Fitting a minibinder to 3-hydroxyanthranilate 3,4-dioxygenase

This site asks a binder to handle several kinds of chemistry at once. A proline-rich loop offers nonpolar surface to cover, while nearby strands mix greasy side chains with histidines and charges of both signs, which are costly to bury without a partner. The target is 3-hydroxyanthranilate 3,4-dioxygenase from Xanthomonas euvesicatoria pv. vesicatoria, and the binder is a helical protein of 69 residues.

Target sequence: MLIPPINLHAWIEEHRHLLKPPVGNKCIQQDGFIIMVVGGPNARTDYHYDEGPEWFFQLEGEMVLKVQDEGVARDIPIRAGEVFLLPPKVPHSPQRAAGSIGLVIERERLPNEQDGLQWYCPQCNHKLYEAMFPLKNIETDFPPVFDRFYRSLALRTCSQCGHLHPAPERYATVED

Starting binder: MDFLELTPKELKEVFEAIFSQYSADPEIVKLAKFVWNAYENGEDDSVFKKYSDKLLDLIEEKYDEYNPY

The two are predicted to dock like this:
């Protein structure tokens, strides 16, 4: 059975009040693709890695997609009206302005694929830590990795330049 | 966001997101459970709004990150 077309602008007006914290995003369609409408604010220090490409279309306001392009940190501004295709396996970290609305399209994961979370030294861009895992549910799979990294002085301390990666205050209890 | 203006379905979606995203933060979890129970028990709207606003303020104060998108 074919699903009727969705008027995206009408859908956004209907759901705009949820396209901000604490919800932030909503999956509008999922069948072979994962199609999400994503709001802000959202400022992240972690990088996400996945084995499929990601497609971005900024509908309102702006975002900056931070990427690690073969070991080089780059900032990719994506403004309203612009599209961007992120190739597979490029670590990325979205920075979304308050009031912004974007569309993100991903491919559904294949059974043998993994996602990853990564942190890089803000001073010298050395990779500090990486965790790879089969992604089943972001809301349950990501928090233990954040806990592992942010509570560890050893992981947060750059082995190359000695800089200590900041941690949110909620991780004040430090573990080895 | 004003929780009094949400439909029951939307409010449930908001609380599911809060419990999932902040499950490791006992201060947020405790307040979220209190507010959800107040909603389910039909507490006065002024009490519900007071504590739902407090919950949202606490989340905003402690967290800049939401999801990877």
């Amino acid at each position: 059975m074919l699903i009727p077309p969705i008027n995206l602008h009408a859908w956004i007006e209907e759901h705009r009040h949820l396209l901000k914290p604490p919800v932030g995003n909503k999956c509008i369609q999922q069948d072979g693709f994962i199609i999400m409408v994503v709001g802000g604010p959202n400022a992240r220090t972690d990088y996400h890695y996945d084995e499929g490409p990601e497609w971005f279309f900024q509908l309102e306001g702006e975002m900056v997609l931070k990427v690690q392009d073969e070991g080089v940190a780059r900032d990719i501004p994506i403004r309203a009206g612009e599209v961007f295709l992120l190739p597979p396996k490029v670590p990325h970290s979205p920075q979304r302005a308050a009031g912004s609305i974007g569309l993100v399209i991903e491919r559904e994961r294949l059974p043998n694929e993994q996602d990853g979370l990564q942190w890089y030294c803000p001073q010298c861009n050395h990779k500090l830590y990486e965790a790879m895992f089969p992604l089943k549910n972001i809301e349950t799979d990501f928090p233990p990795v954040f806990d592992r990294f942010y509570r560890s002085l050893a992981l947060r301390t750059c082995s190359q330049c000695g800089h200590l990666h900041p941690a949110p205050e909620r991780y004040a209890t430090v573990e080895d | 966001m004003d929780f009094l203006e949400l439909t029951p379905k939307e409010l449930k979606e908001v609380f599911e997101a809060i419990f999932s995203q902040y499950s490791a933060d006992p201060e947020i979890v405790k307040l979220a459970k209190f507010v959800w129970n107040a909603y389910e028990n039909g507490e006065d709207d002024s009490v519900f709004k007071k504590y739902s606003d407090k919950l949202l303020d606490l989340i905003e104060e402690k967290y800049d990150e939401y999801n990877p998108y």

All structures and binding effects described here come from computer prediction, with none measured at the bench. Each mutant is built from the current lead and compared with it. Target residues are labelled as such, and all others belong to the binder.

1. Q: Y22, in the first helix, only grazes target P22. Say we engineer Y22→F into the binder: gain, loss, or no real change? A: A large predicted gain, and this mutant becomes the current lead. F22 still only grazes the proline, but M1 now meets target K20, F3 meets target P22, and K9 forms a salt bridge with target E14. Removing the hydroxyl may help indirectly, by changing how the helix settles.

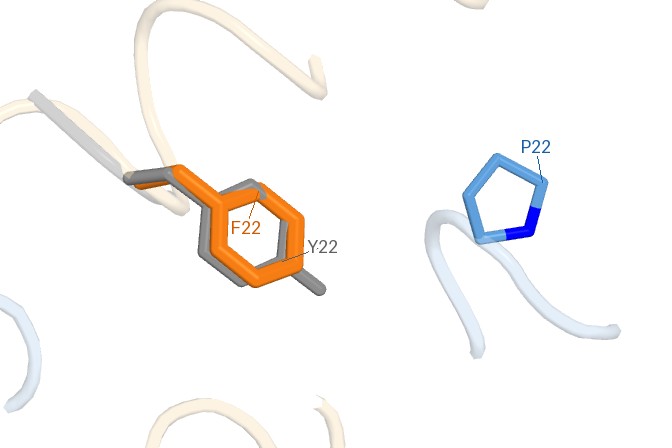
Y22→F near target P22, with the old side chain in gray overlaid on the new pose, the new one in orange and the target in blue. In every panel, a dashed line is a polar contact in that particular model; the text follows the consensus of the predictions, so the two can differ.

2. Q: Q21 in the first helix and N67 in the tail both hydrogen-bond to the backbone of target V23, and N67 also bonds to target N25, N42 and R44. Is Q21→H/N67→I a good idea or a bad one? A: A bad one, as predicted binding drops. H21 turns to target E139, and I67 keeps only its backbone bond to target N42. Losing the bonds to target V23 is a plausible cost, though neither change is isolated.

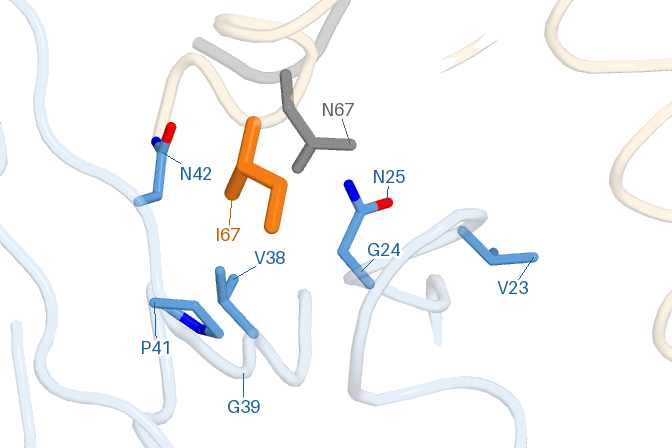
N67→I among target V23, N25, V38 and N42.

3. Q: In the third helix, the backbone of E61 bonds to target R170, while E65 pairs with that arginine and contacts target F146 and Y171. In which direction does E61→Q/E65→W push binding? A: Downward, in the model. Q61 has no lasting contact, W65 lies against target P21 and P22, and the binder shifts. The added bulk, the lost charges or both could be responsible.

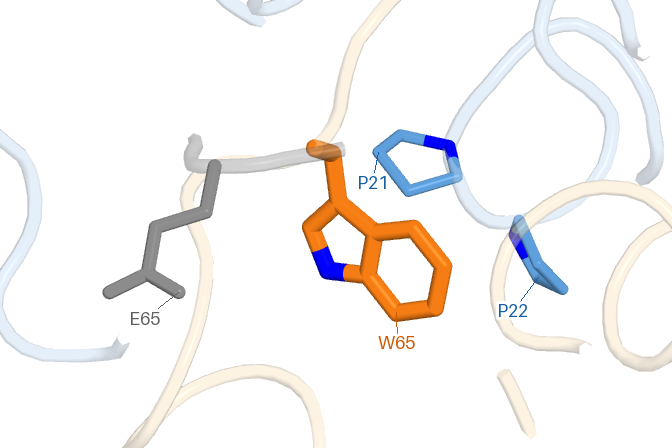
E65→W beside target P21 and P22, with the old binder overlaid on the new pose.

4. Q: The last residue, Y69, nestles against target N25, M36, V38 and I138, its backbone bonded to target R96. Suppose we introduce Y69→R: gain, loss, or neither? A: A large predicted loss. R69 gains a salt bridge to target E106 but leaves target N25 and I138. A positive charge may sit poorly so near target R96, and a flexible chain probably replaces the ring's packing poorly.

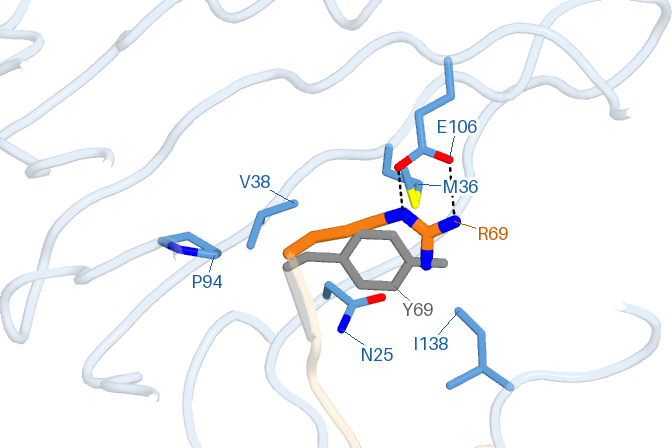
Y69→R among target N25, M36, V38, E106 and I138.

5. Q: F22 makes only glancing contact with target P22. Is F22→L a good or bad idea for binding? A: Bad, with a steep drop predicted. L22 has no stable target contact, F3 leaves target P22, and Q21 loses its bond to target V23. Since both tyrosine and leucine fare much worse, this position seems to support the interface best with a purely nonpolar ring.

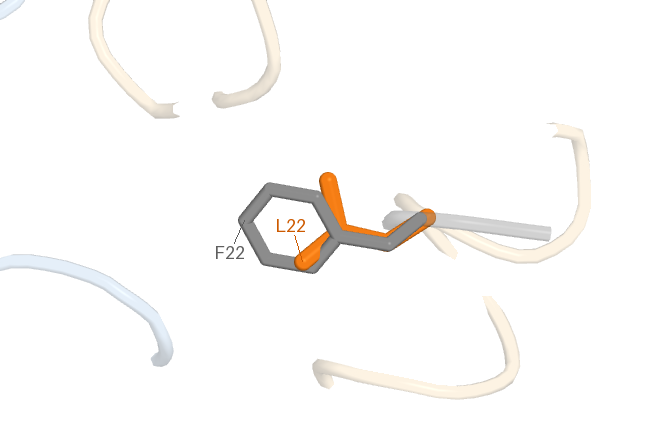
F22→L, with the old binder overlaid on the new pose and no target residue near enough to draw.

6. Q: E10, in the first helix, rests on target H17, and Y69 occupies the pocket around target M36 and V38. Which way does E10→D/Y69→W push binding? A: Nowhere much, by prediction, so the current lead stays. D10 keeps the histidine contact, while W69 trades target I138 for target V104 and E106. The pocket appears to accept a larger ring without obviously rewarding it.

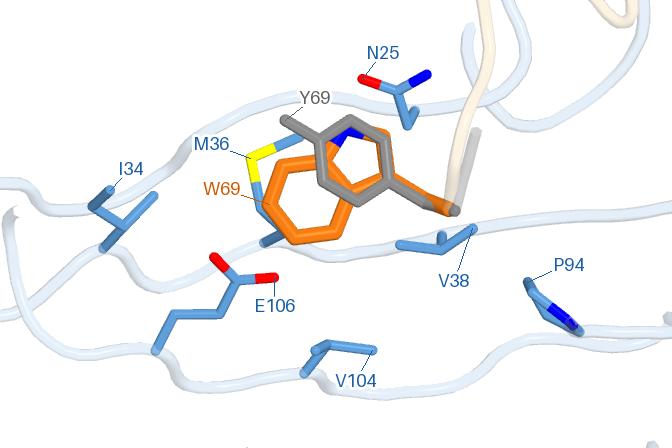
Y69→W among target N25, M36, V38, V104 and E106.

7. Q: Loop residue A24 touches target E139 and T140, and E65 engages target F146, R170 and Y171. Say we build A24→V/E65→D: gain, loss, or no real change? A: A predicted loss. Both new residues keep the old partners, and D64 gains a salt bridge to target R44, while F3 leaves target P22. These contacts do not clearly explain the decline.

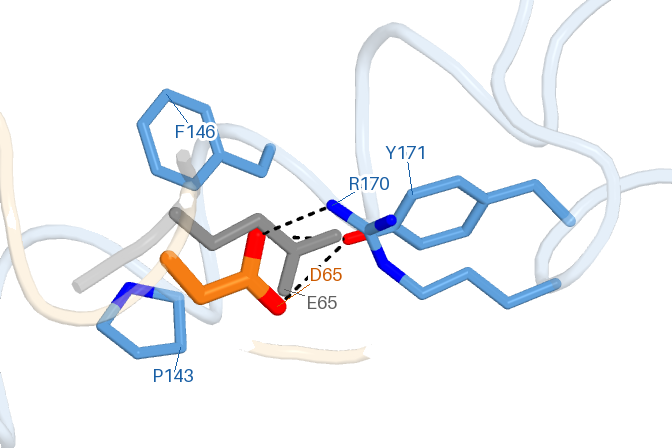
E65→D beside target P143, F146, R170 and Y171.

8. Q: In the first helix, V14 skims target H17, L18, P22 and V23, and S20 skims target E139. V14→Y/S20→N: good idea or bad? A: Bad, as modelled binding falls sharply. Y14 presses against target H17, L18 and V23, N20 finds no steady partner, and both M1 and F3 leave target P22. The large ring may crowd the neighbouring contacts, although N20 could share the blame.

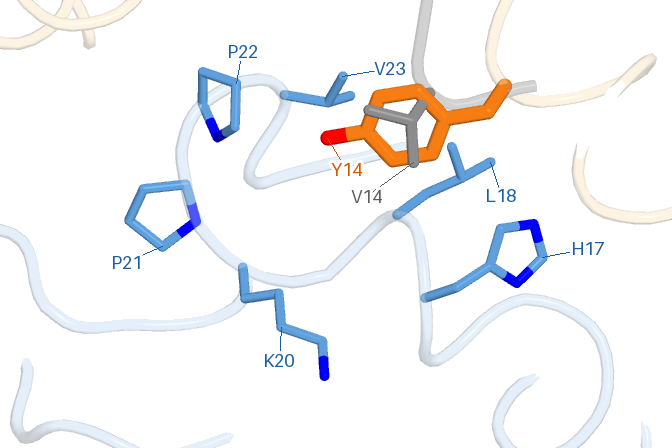
V14→Y against target H17, L18, P22 and V23.

9. Q: A24 lies against target E139 and T140, and I59 in the third helix against target P22. Where does A24→Y/I59→Y send binding? A: Downward, the model says. Y24 adds target N137 and a backbone bond to target E139, and Y59 stays on the proline. However, I18 loses its packing with target P22, as does Q21 with target V23, suggesting that the extra bulk loosens the fit around this loop.

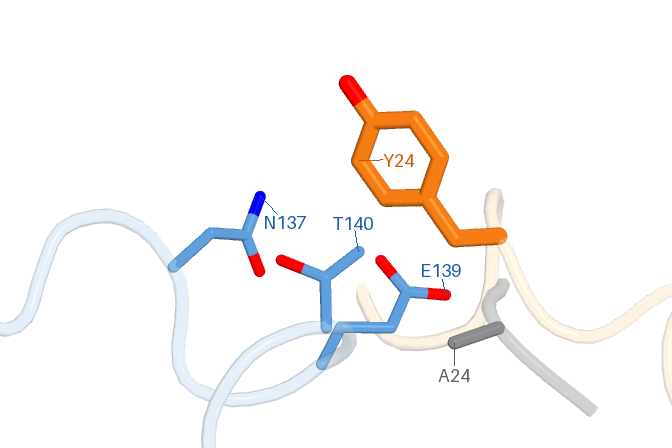
A24→Y beside target N137, E139 and T140.

10. Q: The backbone of D64, late in the third helix, hydrogen-bonds to target R44. If we put in D64→P, does binding gain, lose or hold? A: A heavy loss is predicted. P64 makes no lasting contact, the binder shifts, and K9 loses its salt bridge to target E14. Proline lacks an amide hydrogen and restricts the backbone, so it probably distorts the approach to the tail.

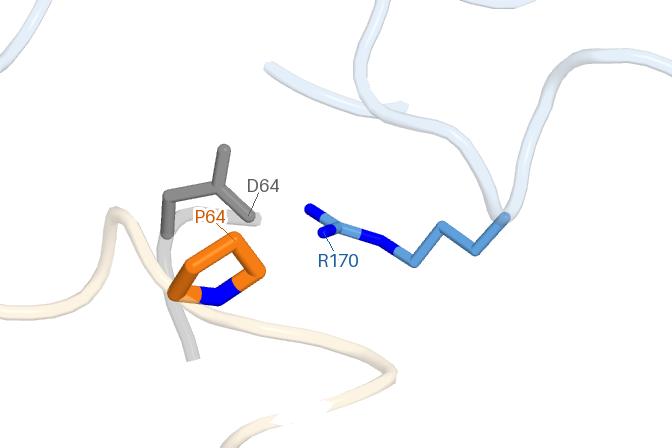
D64→P near target R170, with the old binder overlaid on the new pose.

11. Q: Y63 sits against target P21, P22 and N42, next to the bond from D64 to target R44. Is Y63→F/D64→P a good idea or a bad one? A: Bad, with far weaker binding expected. The binder shifts, F63 moves to target R170, and P64 only brushes that arginine. The proline alone causes a large predicted loss, so little can be learned about the missing hydroxyl.

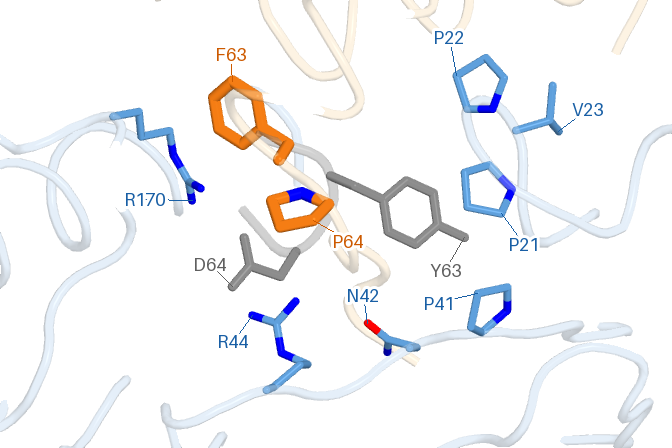
Y63→F/D64→P with target P21, P22, N42, R44 and R170.

12. Q: E65 touches target F146, pairs with target R170 and hydrogen-bonds to target Y171. In which direction does E65→D alone push binding? A: Far downward, by prediction. D65 keeps these partners, but F3 leaves target P22 and N67 loses its bond to target V23. Holding the same partners with a shorter acid may strain the fit elsewhere. The milder loss in mutant 7 hints that A24→V partly compensates.

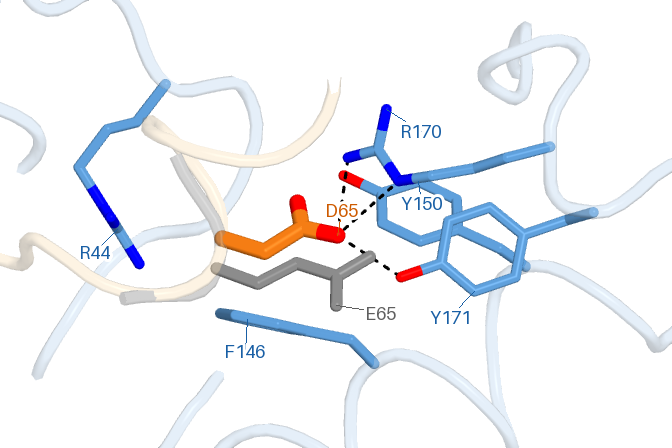
E65→D among target R44, F146, Y150, R170 and Y171.

13. Q: E13, in the first helix, leans on target H17 and hydrogen-bonds to it. Say we engineer E13→P: gain, loss, or no real change? A: No real change is predicted, and the proline is not kept. P13 just brushes target L18, while the backbone of E10 bonds to target H17 and V14 settles against target L18. These replacements may offset the lost bond.

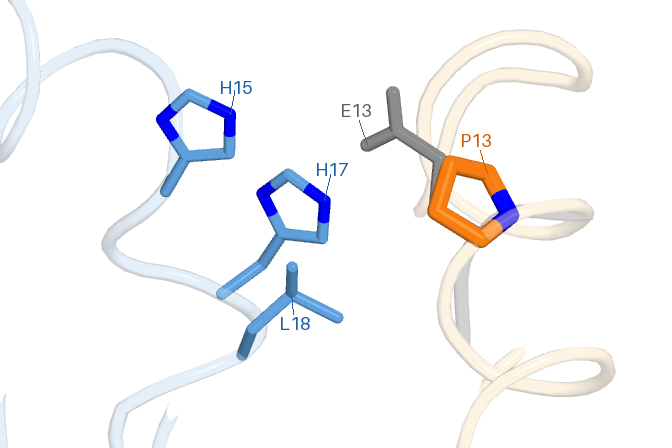
E13→P near target H15, H17 and L18.

14. Q: E10 rests on target H17, and E65 engages target F146, R170 and Y171. E10→Q/E65→N: good idea or bad? A: Good, as predicted affinity rises, and both changes enter the current lead. Q10 stays on the histidine, N65 moves to target P21, and Q21 gains a bond to the backbone of target P22. The salt bridge at position 65 appears dispensable. Neutral amides may let the binder settle more comfortably, but neither change can take sole credit.

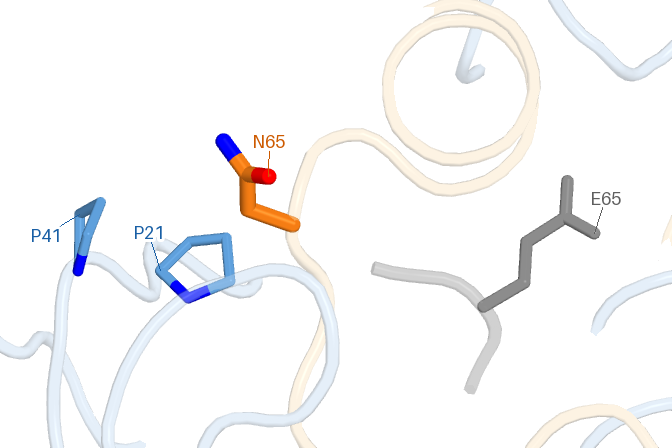
E65→N near target P21 and P41, with the old binder overlaid on the new pose.

15. Q: A17 in the first helix touches target V23, and L56 in the third covers target P22. Which way does A17→Q/L56→A move binding? A: Steeply downward, in the model. Both positions keep their partners and Q17 adds a hydrogen bond to target K26, but I18 leaves target P22. Enlarging one side chain while shrinking the other may spoil the nonpolar cradle around the loop.

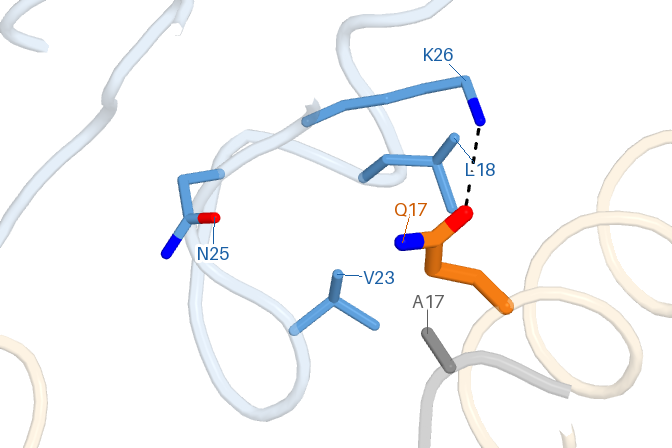
A17→Q among target L18, V23, N25 and K26.

16. Q: V14 now lies against target L18, while F22 grazes target P22. Suppose we make V14→I/F22→T: gain, loss, or neither? A: A computed loss. I14 reaches target H17 as well, T22 has no steady contact, and Y66 loses a hydrogen bond to target R44. This fits a preference for phenylalanine at position 22, though the effect of I14 cannot be separated.

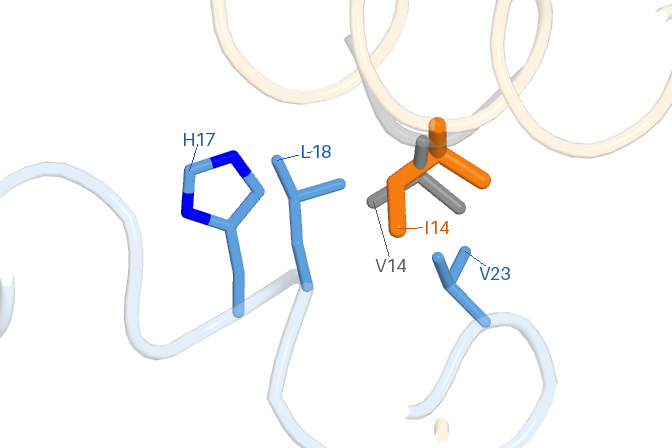
V14→I beside target H17, L18 and V23.

17. Q: K62, in the third helix, touches target R170 and bonds to it through the backbone, while Y69 contacts target N25, M36, V38, R96 and I138. Is K62→V/Y69→E a good or bad idea? A: Good, with stronger binding predicted, and this becomes the current lead. V62 lies against target R170 and Y171. E69 forms a salt bridge with target R96, touches target P94 and V104, and bonds through its backbone to target H48 and H92. Either change could improve the charge match, since one removes a positive charge beside an arginine and the other supplies a negative one.

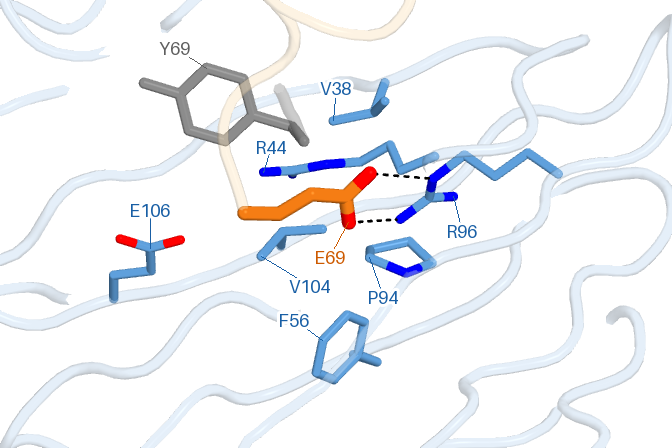
Y69→E among target R44, P94, R96 and V104.

18. Q: E13 hydrogen-bonds to target H17. In which direction does E13→N push binding? A: Nowhere to speak of; predicted binding stays about level, and the change is not kept. N13 only skims target H17 and L18, while D64 gains a hydrogen bond to target N42. As with proline here, losing the histidine bond seems to cost little.

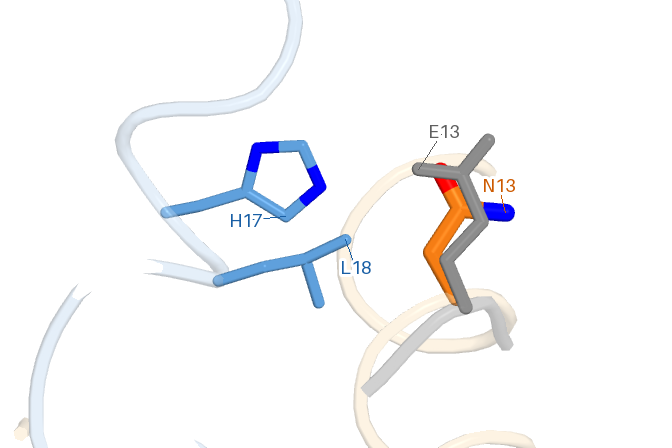
E13→N near target H17 and L18.

The best design overall is mutant 17, which carries E10→Q/Y22→F/K62→V/E65→N/Y69→E. It is predicted to bind far better than the start, and its interface is modelled with confidence.

Final binder: MDFLELTPKQLKEVFEAIFSQFSADPEIVKLAKFVWNAYENGEDDSVFKKYSDKLLDLIEEVYDNYNPE

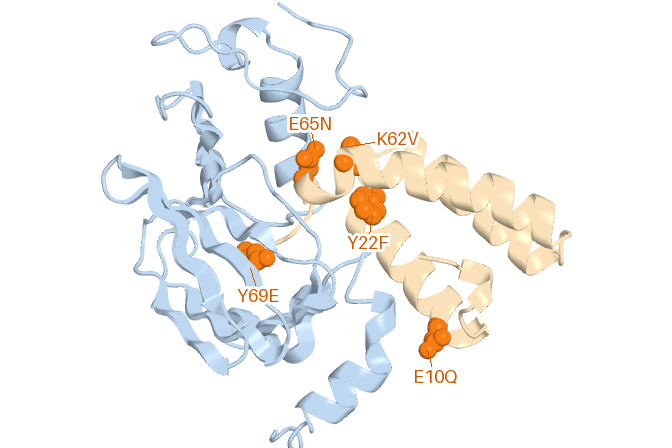
The final complex, with the target in pale blue, the binder in pale orange and side chains that differ from the start as orange spheres.

The predictions favor a close, mostly nonpolar fit around target P21, P22 and V23, supplied by M1, F3, A17, I18, L56, I59 and Y63, with Q21 hydrogen-bonding to the loop's backbone. Phenylalanine at position 22 is the clearest single preference, despite its slight contact with the target.

Toward the tail, they favor nonpolar V62 against target R170 and Y171 together with acidic E69 beside target R96. They also favor the neutral pair of Q10 on target H17 and N65, which ends up by target F146 and Y171. The acids D25 and E27 pair with target R170, and the tail's backbone bonds to target R44. Position 13 is tolerant.

The changes to avoid are leucine at 22, proline at 64, aspartate at 65 and arginine at 69. Evidence from paired changes also argues, less firmly, against bulky rings at 14 and 59, enlarging A17 while trimming L56, and replacing Q21 and N67 together.